The target is a DUF3293 domain-containing protein from Betaproteobacteria.

Target sequence: MRAQEVFGDLYQETSYRACLGKSYVDFRVSERSRDQSWFFGNRFVTSWAFISGENPKSIRLTERENEARSRMLLRYLKVINMKYLLGLGIPDSDNWPVESGFFVLNISSIEASRIGRKFRQNAILFFRVLKPVELVWLV

Starting nanobody (VHH), numbered sequentially along the chain: QWQLVESGGGLVQAGGSLRLSCTASGFTFSTVDTGWYRQTAGNEREWVAFITEEGEIEYADSVKGRFTISRDNAKNTVYLQMNSLKPEDTAVYYCAAVNPALNRQSWGQGTPVTVSS

Predicted starting complex, target first:
């Protein structure tokens, strides 16, 4: 059974939250925004990817293990000099844990996919201006 | 080194027109997303328009129908044609470029535009 068949609904039933200090913005897969000028006030951002290092291959790990993986991803983003916001994947139901991740700003789909595969993820979210929020399967 | 230089700003009466230019060195506009922003004193910069690497264009509602962004790859220049100017268009105008594939971005120093009533 393919990961898409097993986990596809989970991604559709999750809110992805970008943290903006005291406020936040939530996104959903396939979101059809009437105003795609959401991007970040006074910043010129034309793409982003949501990438988490937690629960690789959708196999649930402990909080401590996931925290270590999130720190590894953050360290990697800093080494490659990527700009990011802290983010969360917040499932609609309690059947799956909240996952920590990062909204990586102004990244190509190819590079975002490379990072997701490096951290053993089944999928990432990718956004390009004027397009719906895309779920990109890596498996 | 990526550099952007804006030009074409100045003083114009309401209803008039100006054409802003943004010339790049160190990269070509065909490889980047390019945007125009404007800023008034004491306020955050406001997005005006963008043109993507692929050539897709969008405008802020406040300028739609009056402003036109275009790109001339032979001159390595992006333009903002501003028609039917209003006093509220008075600002310093900045161009910006982003290349996500190279993880690079740049902003110009700005060109002031004043629209008198």
């Amino acid at each position: 059974m393919r990961a898409q068949e097993v986990f596809g609904d989970l991604y559709q039933e999750t809110s992805y939250r970008a943290c903006l200090g005291k406020s936040y913005v939530d996104f959903r897969v396939s979101e059809r925004s009437r105003d795609q000028s959401w991007f970040f006030g006074n910043r010129f951002v034309t793409s982003w990817a949501f990438i988490s290092g937690e629960n690789p291959k959708s196999i649930r790990l402990t909080e401590r293990e996931n925290e270590a993986r999130s720190r590894m991803l953050l360290r990697y983003l800093k080494v490659i000099n990527m700009k990011y916001l802290l983010g969360l994947g917040i499932p609609d139901s309690d059947n799956w844990p909240v996952e920590s991740g990062f909204f990586v700003l102004n990244i190509s789909s190819i590079e975002a996919s490379r990072i997701g595969r490096k951290f053993r993820q089944n999928a990432i979210l990718f956004f390009r201006v004027l397009k719906p929020v895309e779920l990109v399967w890596l498996v | 080194q990526w550099q952007l230089v804006e030009s074409g700003g100045g003083l114009v009466q309401a209803g008039g027109s100006l054409r802003l230019s943004c010339t790049a060195s160190g990269f070509t506009f065909s490889t980047v997303d390019t945007g125009w922003y404007r800023q008034t004193a004491g306020n955050e910069r406001e997005w005006v328009a963008f043109i993507t690497e692929e050539g897709e264009i969008e405008y802020a509602d406040s300028v739609k129908g009056r402003f036109t962004i275009s790109r001339d790859n032979a001159k390595n220049t992006v333009y903002l044609q501003m028609n039917s100017l209003k006093p509220e268009d008075t600002a310093v105008y900045y161009c910006a470029a982003v290349n996500p594939a190279l993880n690079r971005q740049s902003w110009g120093q700005g060109t002031p535009v004043t629209v008198s009533s």

None of these binders was made or assayed; all structures and binding effects are predictions.

## Variant 1: E53D

The binder's E53, in CDR2, only grazes target R128. For the E53D variant, we'd expect weaker binding than the starting design's, so the start remains the incumbent. D53 forms a salt bridge with R128, but neighboring binder E54 loses its own. The shorter acid may be displacing a better-placed partner.

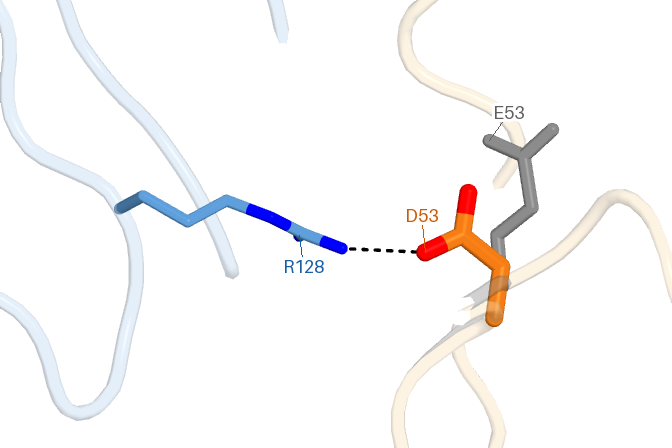
E53D beside target R128, with the old side chain gray, the new one orange and the target blue. Throughout, dashed lines are the polar contacts of just the one model drawn; only those that persist from model to model count as bonds in the text.

## Variant 2: D33Y

D33, in CDR1, rests against target T46, hydrogen-bonds to it and forms a salt bridge with target R128. According to the prediction, D33Y makes the binder far worse at holding the target. No reliable pose emerges, so we can only infer that a bulky, neutral ring cannot do the carboxylate's job.

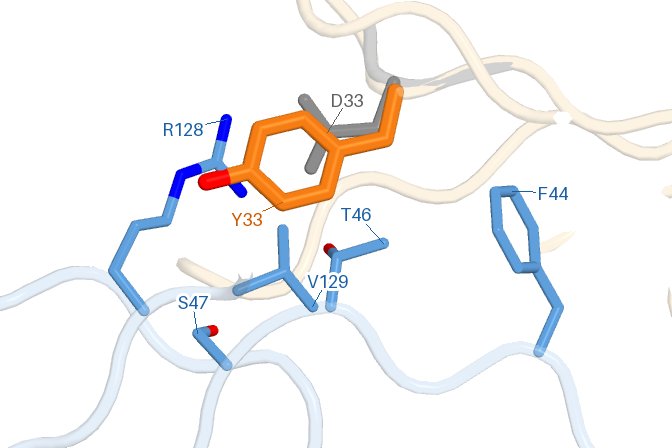
D33Y overlaid on the earlier design's pose, near target F44, T46 and R128.

## Variant 3: F50I and N103Y

F50, in CDR2, lies against target F44, V129 and L130. N103, in CDR3, touches target M82 and hydrogen-bonds to the backbone of I80 and N81. Predicted affinity after F50I and N103Y: sharply reduced. The complex is too uncertain to read contacts from, and neither mutation can be blamed alone.

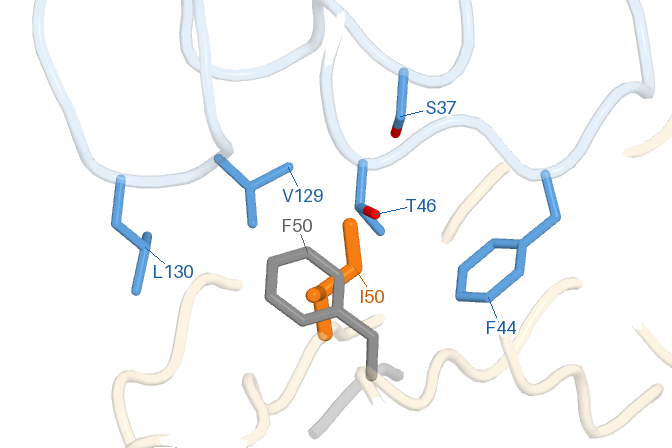
F50I with target F44, V129 and L130.

## Variant 4: Q105E

Q105, in CDR3, brushes target K83 and N106. Carrying Q105E, the binder is predicted to bind better, and it becomes the incumbent. E105 only skims target R43, F44 and N106, while binder D33 gains contact with F44 and binder W107 with R43. An acid plausibly suits the nearby positive charges, though its direct contacts explain little.

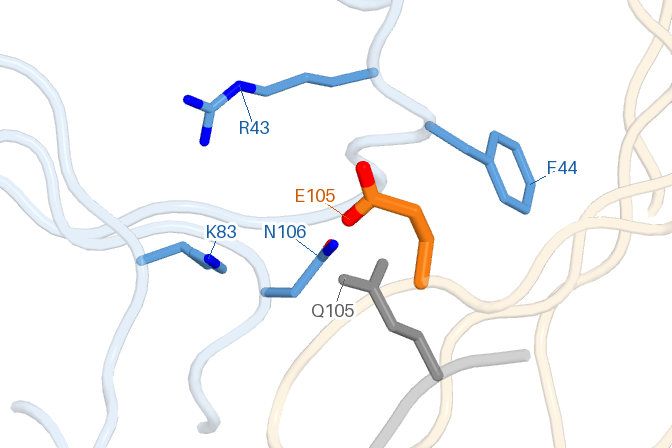
Q105E among target R43, F44, K83 and N106.

## Variant 5: D33V

D33 now touches target F44 as well as bonding to T46 and R128. For the D33V variant, we'd expect much weaker binding than the incumbent's. Valine keeps only the packing against T46. Binder E53 picks up a salt bridge to R128, but that apparently cannot replace the aspartate's polar bonds.

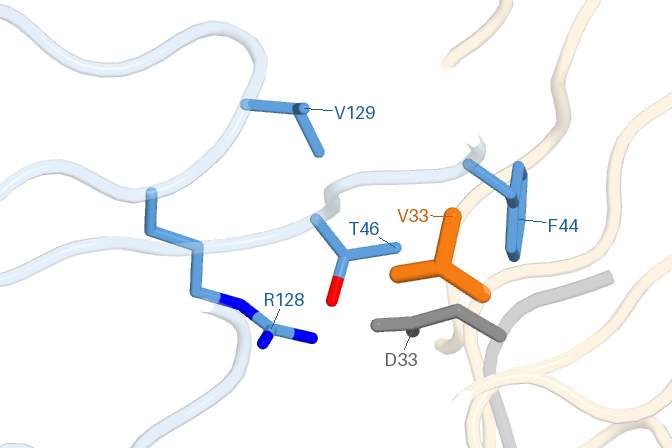
D33V with target F44, T46, R128 and V129.

## Variant 6: A96L

A96, in CDR3, sits against target F44. According to the prediction, A96L makes the binder worse at holding the target. Leucine still meets F44, but binder W107 loses both R43 and F44, suggesting that the larger side chain crowds it out. A new hydrogen bond from binder Y37 to the F44 backbone and a salt bridge from binder E105 to target K83 do not compensate.

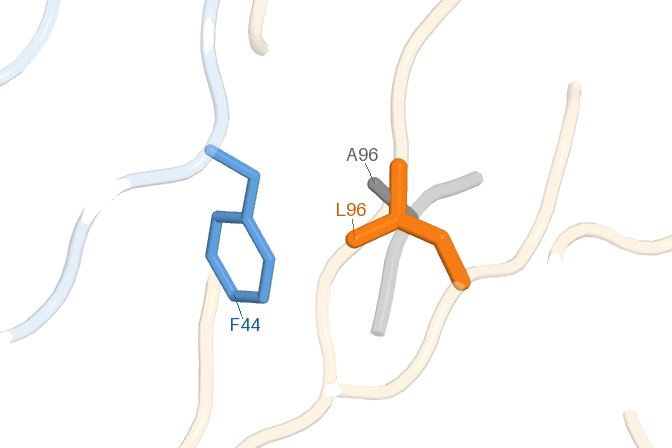
A96L beside target F44.

## Variant 7: D33V and A101D

D33 engages target F44, T46 and R128, whereas A101, in CDR3, has no lasting contact. Computed affinity after D33V and A101D: greatly reduced. V33 touches target T46 and V129, D101 finds no steady partner, and R128 pairs with binder E53 in place of E54. Since D33V alone does similar damage, it probably suffices to explain this.

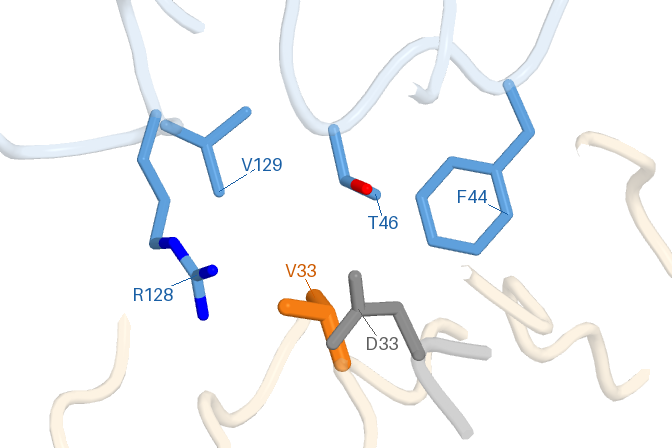
D33V amid target F44, T46, R128 and V129.

## Variant 8: F50L and E58A

In CDR2, F50 covers target F44, V129 and L130, and E58 also leans on L130. Carrying F50L and E58A, the binder improves on the incumbent in modelled binding, and both mutations are kept alongside Q105E.

L50 retains the ring's partners and adds target F40, while A58 still meets L130. Binder V98 gains target T46, though D33 slips off F44 and E56 off L130. A flexible aliphatic side chain and one less charge may suit this hydrophobic patch, but the credit cannot be divided.

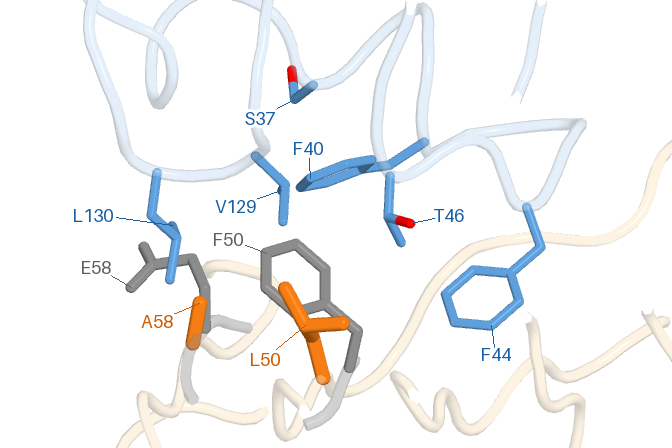
F50L and E58A with target F40, F44, V129 and L130.

## Variant 9: L50W

L50 nestles among target F40, F44, V129 and L130. For the L50W variant, we'd expect far weaker binding than the incumbent's. Tryptophan touches only target T46 and V129, binder D61 comes near the like-charged target D35, and binder N103 loses its hydrogen bond to target N81. The indole is probably too large and shifts the binder.

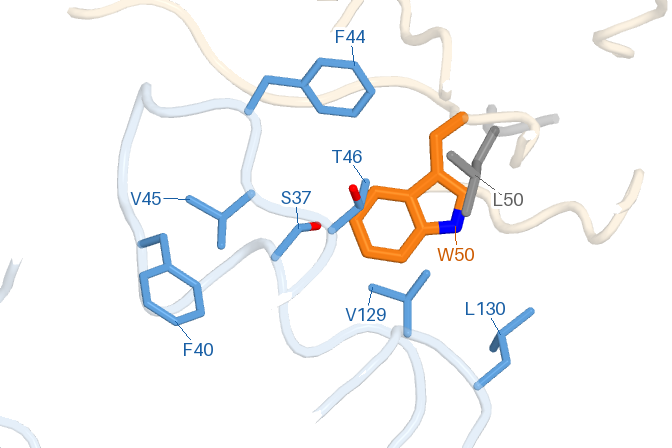
L50W with target F40, F44, T46, V129 and L130.

## Variant 10: N103R

In the incumbent, N103 touches target M82 and hydrogen-bonds to the N81 backbone. According to the prediction, N103R makes the binder better at holding the target, so it is carried forward. Arginine keeps M82, bonds to the target's I80 backbone and forms a salt bridge with E111. Framework R45 also meets target N42. The longer reach, extending to E111, likely helps.

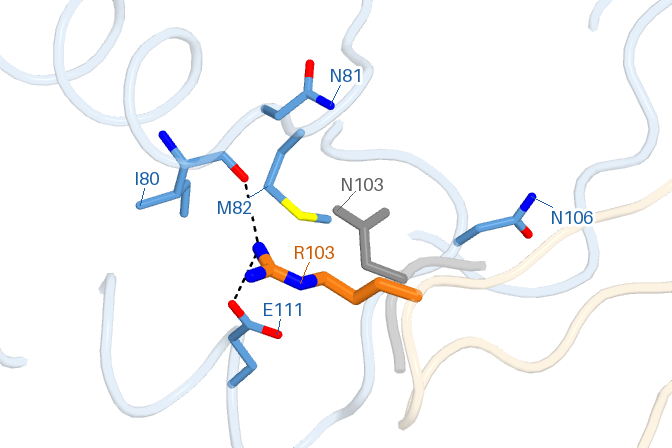
N103R with target I80, N81, M82 and E111.

## Variant 11: G35K

G35, in CDR1, hardly contacts target F44. Predicted affinity after G35K: sharply reduced. Lysine lies against F44 and hydrogen-bonds to its backbone, but binder Y37 switches its backbone bond from target R43 to F44. Binder R45 loses target N42, and L50 loses target L130. There seems to be no room for a long side chain without disturbing the surrounding fit.

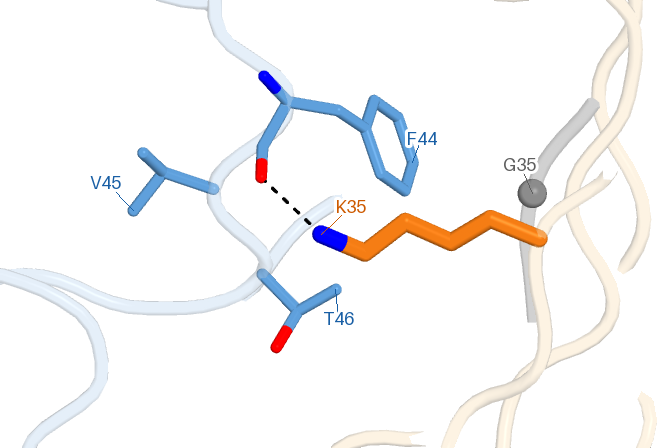
G35K beside target F44, V45 and T46.

## Variant 12: D33L

D33 contacts target F44, hydrogen-bonds to T46 and pairs with R128. Carrying D33L, the binder is predicted to be severely impaired relative to the incumbent. Leucine touches T46 and R128 without polar bonds, and binder E53 again takes up R128. Binder R45 and A58 lose target N42 and L130, respectively. Leucine roughly resembles aspartate in shape, so the missing carboxylate is the likely cause.

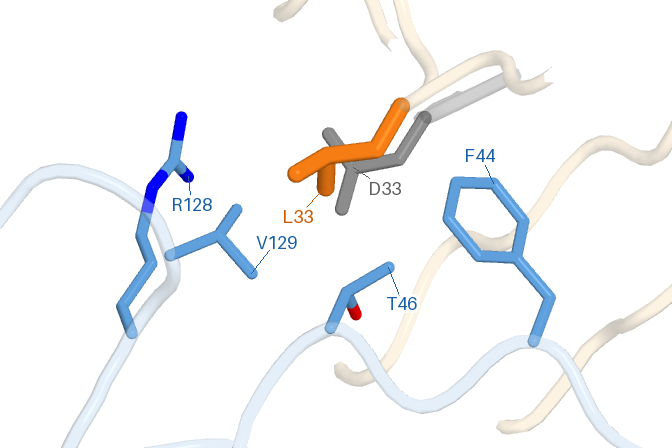
D33L with target F44, T46, R128 and V129.

## Variant 13: R103Y

R103 engages the target's I80 backbone, M82 and E111. For the R103Y variant, we'd expect binding on par with the incumbent's, and arginine stays. Tyrosine lies across target M82, N106, I107 and E111. Binder R104 gains hydrogen bonds to target N81, while binder P100 loses N106 and I107. These changes seem to offset the lost polar bonds, so the salt bridge looks replaceable.

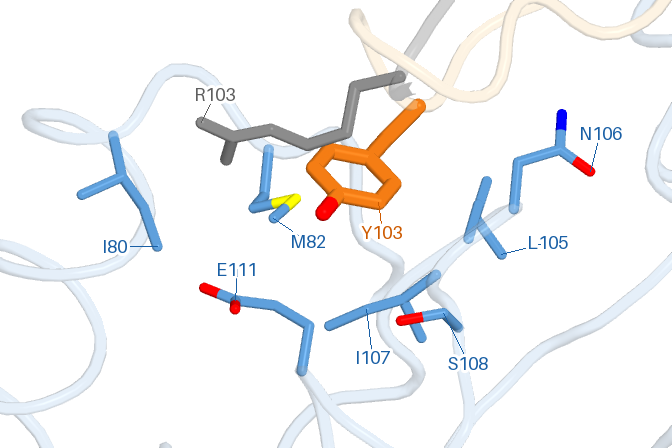
R103Y with target I80, M82, N106, I107 and E111.

## Variant 14: E53L

Binder E53 makes only glancing contact with target R128. According to the prediction, E53L makes the binder no better or worse at holding the target, and it is not adopted. Leucine is just as peripheral, suggesting that this position's charge contributes little.

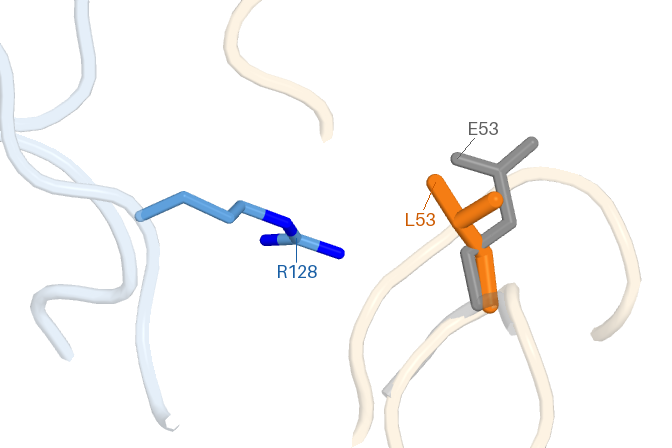
E53L beside target R128.

## Variant 15: Y59N

Y59, in CDR2, has no persistent contact with the target. Expected affinity after Y59N: essentially unchanged, so the incumbent stands. Asparagine also stays clear of the target, which probably explains the indifference, although binder L50 loses touch with target L130.

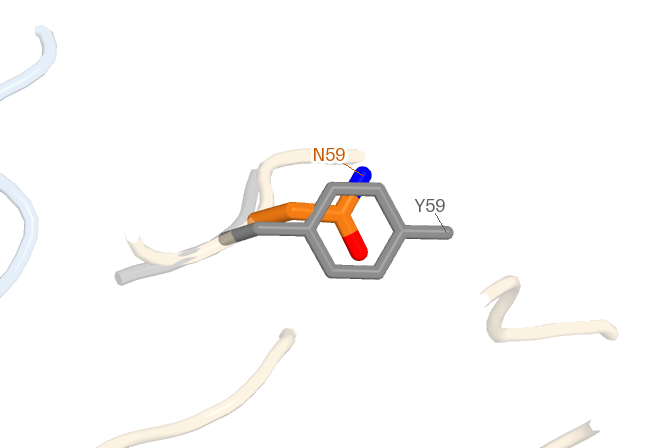
Y59N, with no target residue near enough to draw.

## Variant 16: A101G

Binder A101 just brushes target S108. Carrying A101G, the binder is about level with the incumbent in computed binding, and alanine is retained. Glycine brushes S108 too, so the methyl group appears to matter little.

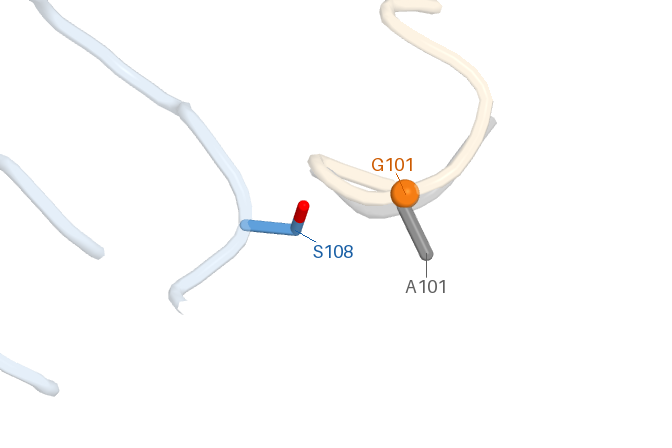
A101G beside target S108.

## What the predictions favor

The best design carries F50L, E58A, N103R and Q105E. It is predicted to bind far better than the start, with a confidently modelled interface.

Final sequence: QWQLVESGGGLVQAGGSLRLSCTASGFTFSTVDTGWYRQTAGNEREWVALITEEGEIAYADSVKGRFTISRDNAKNTVYLQMNSLKPEDTAVYYCAAVNPALRRESWGQGTPVTVSS

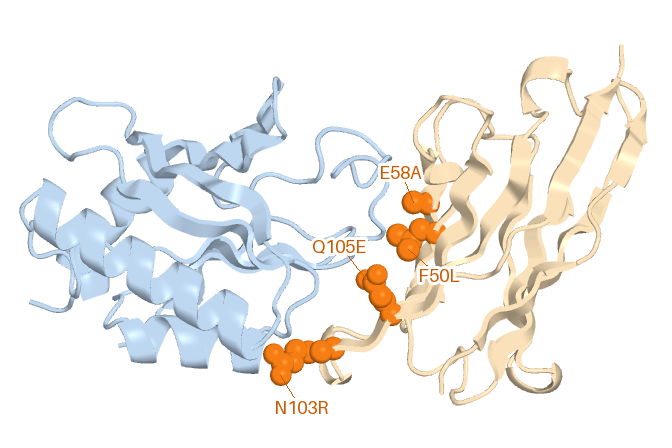
The final complex, with the target pale blue, the binder pale orange and the side chains changed by F50L, E58A, N103R and Q105E as orange spheres.

The predictions favor a close-fitting core around target F44, supplied by binder Y37, L50, A96, V98 and W107. L50 extends it over target V129 and L130, and A58 also meets L130. Leucine at 50 and alanine at 58 are supported as a pair.

Around that core, they favor complementary charges. Above all, keep binder D33 for target T46 and R128. Binder acids E54, E56 and E105 pair with target R128, K131 and K83, respectively. Position 103 does best with a side chain long enough to span target M82 and E111, whether arginine or tyrosine. Binder positions 59 and 101 look permissive, as does leucine at 53.

For predicted affinity, avoid hydrophobic or aromatic replacements for D33, aspartate at 53, and extra bulk near target F44, as in G35K, L50W or A96L. In this core, a new contact is seldom worth displacing those already there.